# Substitutions in a nanobody against phosphoglycolate phosphatase

The target is phosphoglycolate phosphatase from Rhodospirillales.

Target sequence: MCTLIFDLDGTLIDSLPDVVAASNRLLAEAGRRSIDRAEGAAMVGEGAAPLIERLFEATGDPAEAAEVPALVERFVGFYRDHPADETIIYPGVIETLEALAAHHVPMGICTNKPHEMSMLVMAALGLDRFFSSVIGGGAISVKKPDPAHLLAVVEAMGADPETCVFVGDSPTDVETARRADIPVIAVSYGYSRVPPTELGADCLIDHFADLLPALDRGMGPCRAILRSPDI

Starting nanobody, numbered sequentially along the chain: QVQLAETGGGLVQPGGARTLSCAASESISNFIVIGWYRQAPGKPRELVAEIWGKSYKRYGDSLKGRFTISRDNAANTVNLQMNNLAPEDTALYYCNAARLVDKQVEAYWGQGTQVTVSS

Backbone model:
């Protein structure tokens, strides 16, 4: 029995170009300078409200707390118009997910990305077919690093937490998994501001295709997935 | 339609204890979260306690360990043990649950049970 749960941005997809484009549309409407991709990378991962706060703080006077909900709605509107124009799936992701699906490994998504946007982007990229459960930001009253977010995905999949492994790219992901008592694999190519070697994950991989060997080496119930004779 | 039924309300003296119970029309294992909210007259509804998945518990900020939520799988109920009750705990207590249906969250509310702490 093996169940995998994934973060989305920075783990499965490089969504930063479209997020930055939507952010810059919002900033232009507010009369502020644009941000570049490096700035955007430092701002994502904790959901839309923190992104908006960081955008405004970096480009002038901070947004007032009362304004943030409306700014989030405006940002989501701009993002909805172009959800996957430049977003790519990281190398090796499709092939690895197909191998996992061929071995009947149940898969889910736990992301702070707004739930509607998560569903739209995944559908546009053909990723939605792999995942039986998806819970994005705002769909429930909690979000990462609260372990309830990850545990909600596990429960929606009908899985036992003891059979689960979480895969992400950030300190938020590692903290979520630790607090849920679920093993965590980190990818090194995502959006973490912390050096990947310092994330404290149970395993660090440099390429998504390395996920299968990493699981085989010692992720408990996911061990020996590659050795299954019948798929 | 999912139905949630609260029991255990009523009048209690200050310093007293009471257990509320929430029964669901289907297995409580079908919910990603189930728990309790309360609403005093003229105040917003607030979280009291909830269970995510099998056993992860979260409590409202103001309850200071006086309340304990538990899950009884055999009885198919989620229970709220309330201790050292004070007049400010007087409220209508609601069971709330949510589940994922076709990748969308559906939430359900009970009708509520009144707890009144006498002065």
């Amino acid at each position: 029995m093996c169940t995998l749960i994934f973060d989305l941005d920075g783990t499965l997809i490089d969504s930063l170009p479209d997020v930055v484009a939507a952010s810059n549309r919002l900033l232009a409407e507010a009369g502020r300078r644009s941000i570049d991709r490096a700035e955007g990378a430092a701002m994502v991962g904790e959901g839309a409200a923190p992104l908006i706060e960081r955008l405004f703080e970096a480009t002038g006077d901070p947004a007032e707390a009362a304004e943030v909900p409306a700014l989030v709605e405006r940002f989501v509107g701009f993002y909805r118009d172009h959800p996957a124009d430049e977003t790519i799936i990281y190398p090796g992701v499709i092939e690895t997910l197909e191998a996992l699906a061929a071995h009947h490994v149940p898969m889910g998504i736990c992301t702070n990305k707004p739930h509607e946007m998560s569903m739209l982007v995944m559908a546009a990229l053909g990723l939605d077919r792999f995942f039986s459960s998806v819970i994005g930001g705002g769909a429930i009253s909690v979000k990462k690093p609260d372990p309830a977010h990850l545990l909600a995905v596990v429960e929606a999949m009908g899985a036992d937490p003891e059979t689960c492994v979480f895969v992400g790219d950030s300190p938020t992901d590692v903290e979520t998994a630790r607090r849920a008592d679920i093993p965590v694999i980190a990818v090194s190519y995502g959006y973490s501001r912390v050096p990947p070697t310092e994330l404290g994950a149970d395993c660090l991989i440099d390429h998504f295709a390395d996920l299968l060997p990493a699981l085989d080496r010692g992720m408990g119930p996911c061990r020996a997935i590659l050795r299954s004779p019948d798929i | 339609q999912v139905q949630l039924a609260e029991t255990g309300g009523g009048l209690v003296q200050p310093g007293g204890a009471r257990t509320l119970s929430c029964a669901a029309s289907e297995s409580i294992s079908n919910f990603i979260v189930i728990g309790w909210y309360r609403q005093a007259p003229g105040k917003p509804r607030e979280l009291v306690a909830e269970i995510w998945g099998k056993s992860y518990k979260r409590y409202g900020d103001s309850l200071k360990g006086r309340f304990t939520i538990s899950r009884d799988n055999a009885a198919n109920t989620v229970n709220l043990q309330m201790n050292n009750l004070a007049p400010e705990d007087t409220a209508l207590y609601y069971c709330n649950a949510a589940r994922l249906v076709d990748k969308q969250v559906e939430a359900y509310w009970g009708q509520g049970t009144q707890v009144t702490v006498s002065s």

All structures and binding effects here are computed, and none has been tested at the bench.

1. The mutant with tyrosine in place of Phe31, in CDR1, is likely to bind about as well as the starting design. Either ring only grazes target Glu155, so the added hydroxyl has little to work with. Binder Ile32 and Lys54 lose their contacts with that glutamate, including a salt bridge, at no apparent net cost. Phe31 stays.

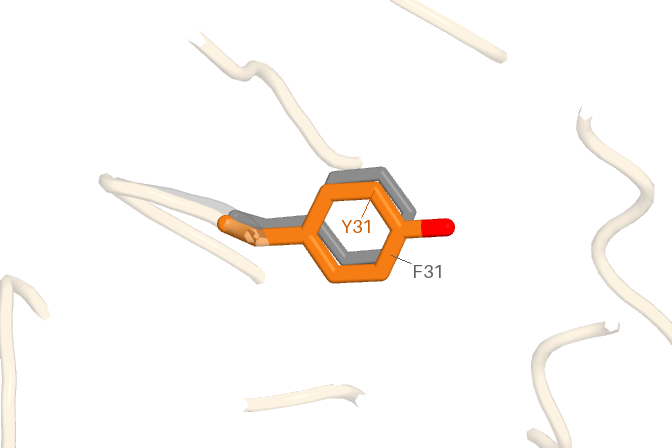
Tyrosine in place of Phe31, with the old side chain gray and the new one orange; target residues, blue in close-ups, are too distant to appear here. Each close-up shows one of several predicted models, with close polar atoms joined by dashes; the discussion ignores those that don't recur across predictions.

2. Leucine in place of Ile34, in CDR1, with serine in place of Leu100, in CDR3, gives a predicted gain in affinity. Neither side chain at 34 makes lasting contact with the target. Leu100 lies against target Ser133, Ile135 and Ala156, whereas serine only brushes Ala156, and binder Lys103 now reaches target Ser132. These contacts don't readily explain the gain, and either substitution could be responsible. Both carry forward.

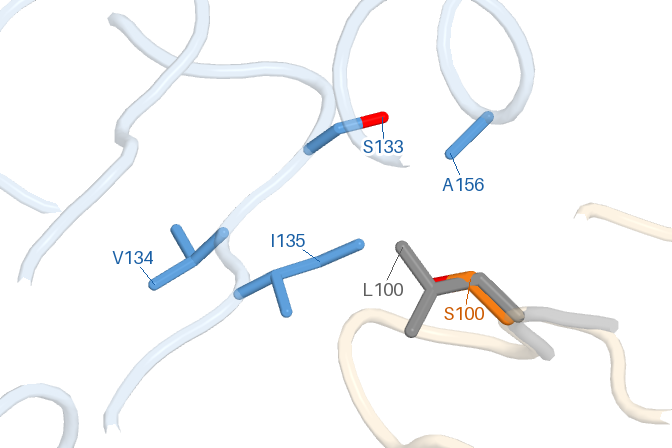
Serine in place of Leu100, beside target Ser133, Val134, Ile135 and Ala156.

3. Tyrosine in place of Gly53, in CDR2 of the best design so far, appears unfavorable to binding in the model. Glycine scarcely meets target Glu155, while tyrosine rests against Glu155 and Pro161 and hydrogen-bonds to the backbone of Ala159. The extra contact does not pay, perhaps because the loop needs glycine's small size or backbone freedom. Gly53 stays.

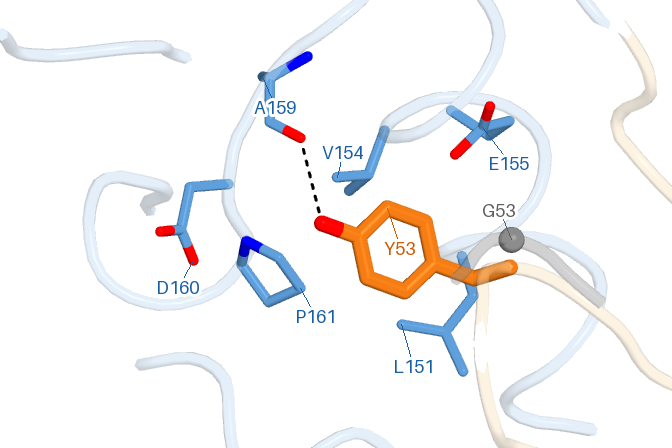
Tyrosine in place of Gly53, near target Glu155, Ala159 and Pro161.

4. Tyrosine in place of Trp52, in CDR2, is predicted to help binding. The smaller ring gives up target Ile140 but keeps the nonpolar patch of Val142, Ala148 and Ala152, and adds a hydrogen bond to Ser141. Binder Glu50 also bonds to that serine and binder Arg58 settles against target Val142, although binder Ile32 leaves target Ala152. Removing the bulky indole may let the neighbors fit better. Tyr52 is kept.

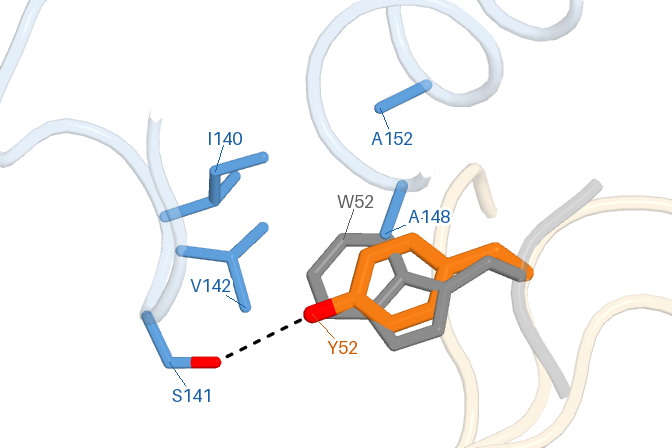
Tyrosine in place of Trp52, among target Ile140, Ser141, Val142, Ala148 and Ala152.

5. With phenylalanine in place of Tyr52, the mutant is expected to bind about as well as the best design so far. The ring still covers target Val142 and Ala148 but loses Ala152 and the hydrogen bond to Ser141. A salt bridge forms between binder Lys54 and target Glu155, while that between binder Arg58 and target Asp146 breaks. The hydroxyl looks dispensable, suggesting that tyrosine's advantage over tryptophan lies mostly in ring size. Tyr52 remains.

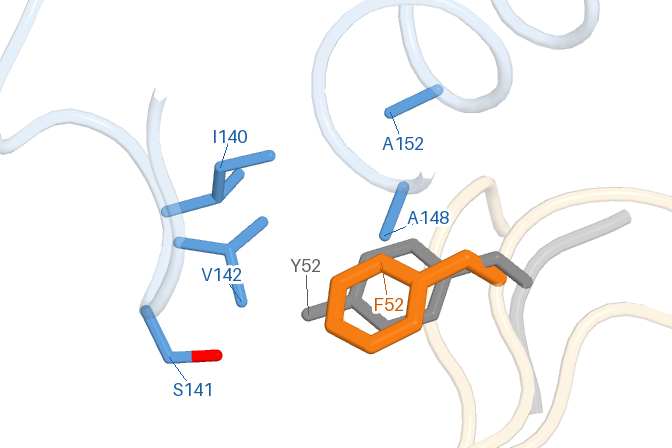
Phenylalanine in place of Tyr52, facing target Ser141, Val142, Ala148 and Ala152.

6. Leucine in place of Tyr52 and glutamine in place of Tyr56, both in CDR2, bring a large predicted loss of affinity. Leucine holds target Val142 and Ala148 but not Ser141 or Ala152. Tyr56 lies across target Pro147, Ala148 and Leu151, a helical surface that glutamine only skims. Since leucine keeps the same partners as the tolerated phenylalanine, suspicion falls on position 56, though this mutant cannot separate the two. Both tyrosines stay.

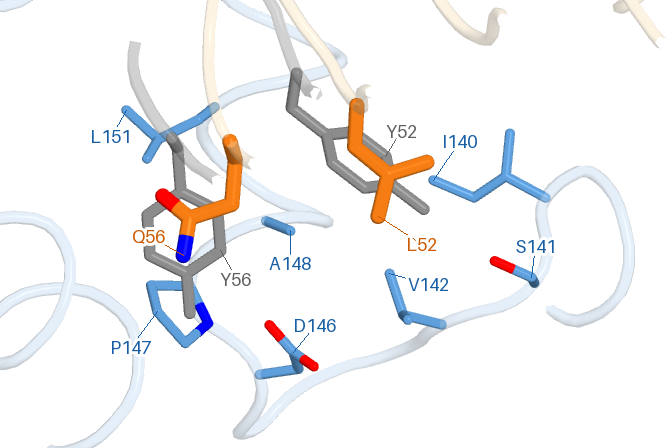
Leucine in place of Tyr52 and glutamine in place of Tyr56, with target Ser141, Val142, Pro147, Ala148 and Leu151.

7. Valine in place of Lys54, in CDR2, together with serine in place of Lys103, in CDR3, looks strongly unfavorable to modeled binding. Lys54 has only a glancing contact with target Glu155 to lose. Lys103, however, stretches past target Met119, Ser132 and Val134 to hydrogen-bond with the backbone of Asp128 and Phe131. Serine keeps the main-chain bond to target His115 and adds a bond to the Val134 backbone, but falls short of those distant partners. Lost reach is the likelier cause, and neither substitution is kept.

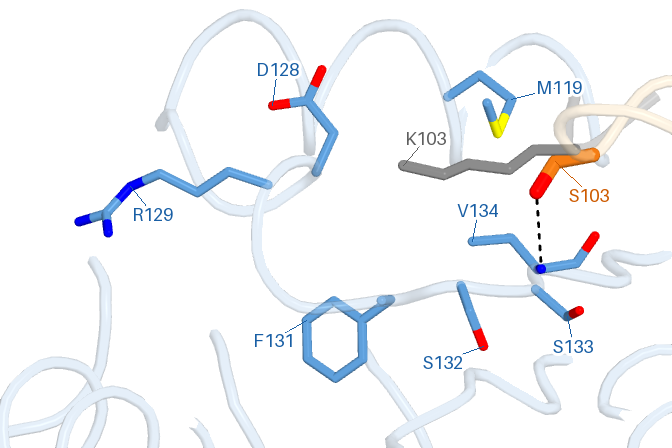
Serine in place of Lys103, with target Met119, Asp128, Phe131 and Val134.

8. Tyrosine in place of Lys103 is computed to hurt binding badly. It preserves the hydrogen bonds to target His115 and Phe131 and lies along Met119, Ser133 and Val134, but the bond to the Asp128 backbone disappears. Binder Tyr52 also loses target Ser141 and Val142. This isolates Lys103 as important, probably because its flexible chain delivers an ammonium group to backbone carbonyls in a way a rigid, neutral phenol cannot. The lysine stays.

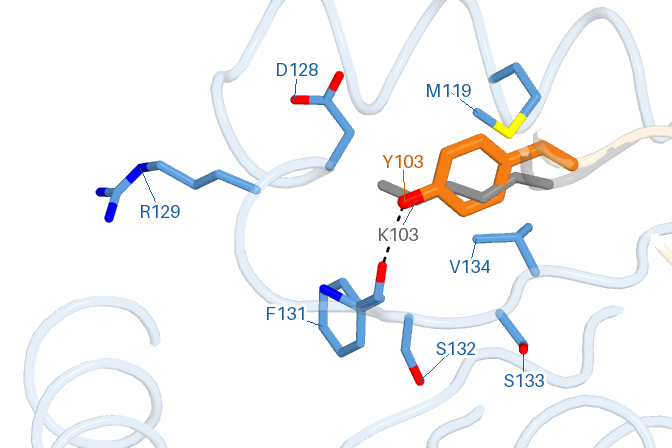
Tyrosine in place of Lys103, with target Met119, Asp128, Phe131, Ser133 and Val134.

9. The mutant with threonine in place of Gly53 is predicted to bind far less tightly than the best design so far. Threonine makes only marginal contact with target Leu151 and Glu155. Binder Tyr56 gains a hydrogen bond to target Asp146, but binder Tyr52 slips off target Val142. With tyrosine and threonine both costly here, the loop seems to accommodate a side chain poorly. Gly53 is retained.

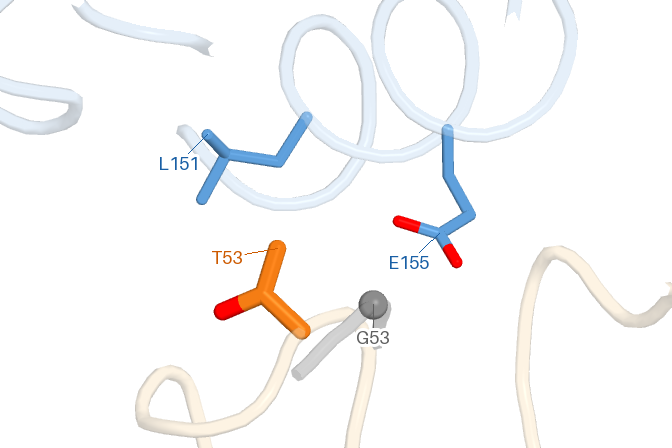
Threonine in place of Gly53, near target Leu151 and Glu155.

10. Asparagine in place of Ile32, in CDR1, with leucine in place of Gln104, in CDR3, yields a steep fall in predicted affinity. Beforehand, Ile32 sits against target Glu155 and Ala156, while Gln104 only grazes target His115 and Met119. The mutant cannot be placed reliably on the target, so there are no new contacts to interpret. Losing the nonpolar isoleucine is a plausible but unproven cause. Both substitutions are dropped.

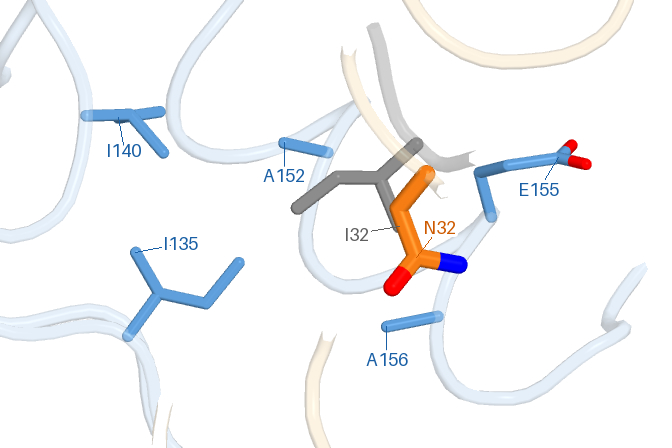
Asparagine in place of Ile32, near target Ala152, Glu155 and Ala156.

11. Methionine in place of Tyr56 seems, by prediction, highly unfavorable to binding. It meets the same target residues, Pro147, Ala148 and Leu151. Elsewhere, binder Tyr52 loses target Ala152 and binder Lys54 gains a salt bridge to target Glu155. These shifts hardly explain so large a loss, and it may be that this surface needs tyrosine's flat ring or hydroxyl beyond simple hydrophobicity. Tyr56 stays.

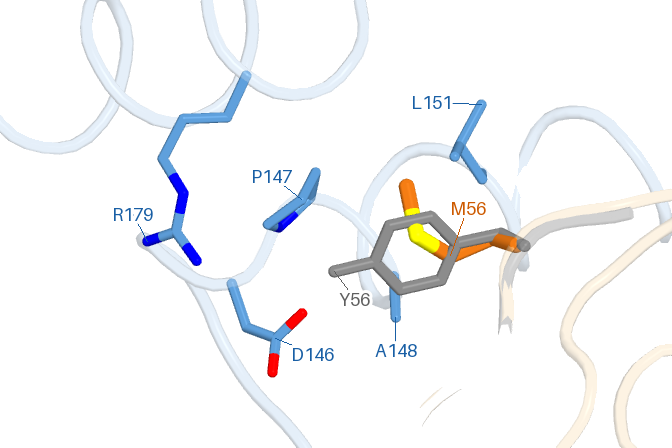
Methionine in place of Tyr56, against target Asp146, Pro147, Ala148 and Leu151.

12. Proline in place of Ser100 is expected to hurt binding severely. Serine offers only its faint contact with target Ala156, and the mutant's binding geometry is too uncertain to read. Proline restricts the backbone and removes an amide hydrogen, so it may distort CDR3, the loop that presents Lys103. It is not carried forward.

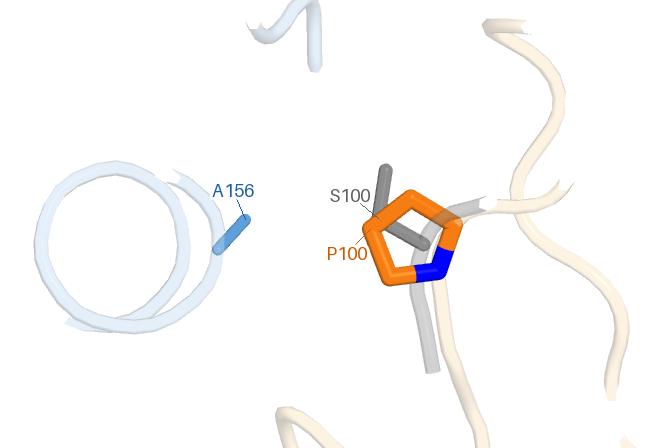
Proline in place of Ser100, beside target Ala156.

13. With threonine in place of Ser29, in CDR1, and glutamate in place of Ser100, the mutant is predicted to bind more tightly than the best design so far. Position 29 remains at the fringe of target Glu155. Glutamate reaches much farther than serine, lying against target Ser133 and Ala156 and hydrogen-bonding to Ser133 and the backbone of Val134. Its methylenes seem to recover some of the original leucine's contact, while its carboxylate finds polar partners on the strand. That points to Glu100, although it is not tested alone. Both substitutions are kept.

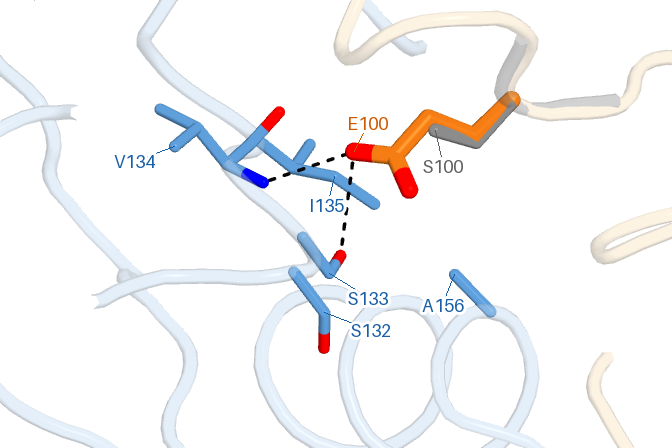
Glutamate in place of Ser100, with target Ser133, Val134 and Ala156.

14. Tyrosine in place of Thr29 and asparagine in place of Tyr56 produce a large loss in predicted affinity. Position 29 still only brushes target Glu155. Asparagine keeps target Ala148 and Leu151, but loses Pro147 and the hydrogen bond that Tyr56 makes to target Asp146 in the best design so far. Shortening residue 56 is the probable cause, in line with its other replacements. Neither substitution survives.

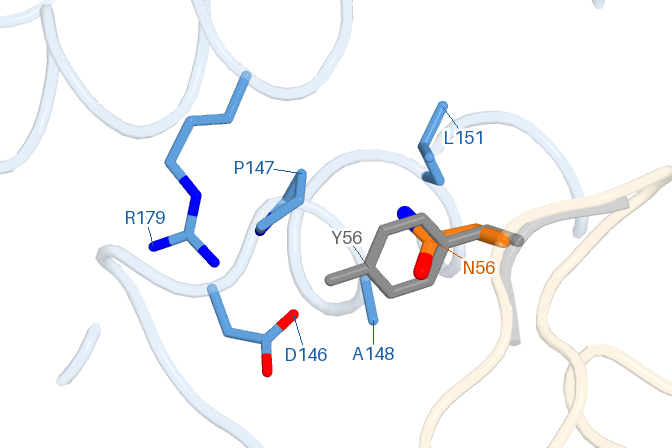
Asparagine in place of Tyr56, with target Asp146, Pro147, Ala148 and Leu151.

The best design overall is mutant 13, which differs from the start by Thr29, Leu34, Tyr52 and Glu100. It is predicted to bind far better than the starting nanobody, and its interface is modeled with confidence.

Final sequence: QVQLAETGGGLVQPGGARTLSCAASESITNFIVLGWYRQAPGKPRELVAEIYGKSYKRYGDSLKGRFTISRDNAANTVNLQMNNLAPEDTALYYCNAAREVDKQVEAYWGQGTQVTVSS

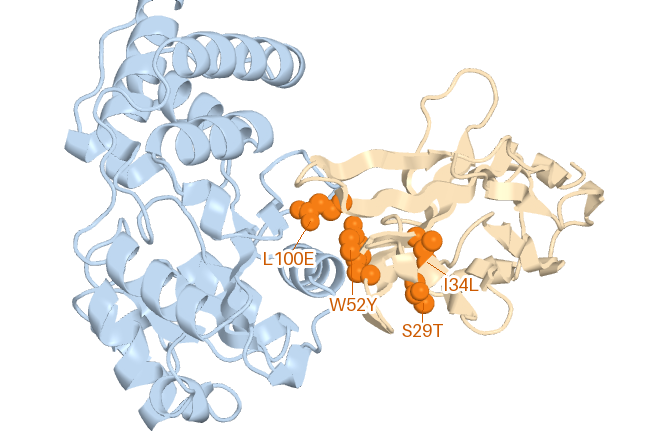
The final complex, with the target pale blue, the binder pale orange and the side chains that differ from the start as orange spheres.

The predictions favor a binder that holds this target mainly through CDR2 and CDR3. In CDR2 they favor tyrosine or phenylalanine at 52, over target Val142 and Ala148, glycine at 53, and tyrosine at 56, across target Asp146, Pro147, Ala148 and Leu151. In CDR3 they favor lysine at 103, reaching the target backbone at Asp128 and Phe131, and probably glutamate at 100, beside target Ser133 and Val134. Binder Ile32 and Val105 supply nonpolar contact, and binder Glu50 and Arg58 bond to target Ser141, though none of these is varied alone. The predictions argue against tryptophan at 52, a side chain at 53, nonaromatic replacements at 56, proline at 100 and giving up Lys103. Added contact alone is a poor guide, since side-chain shape and loop geometry appear to matter more.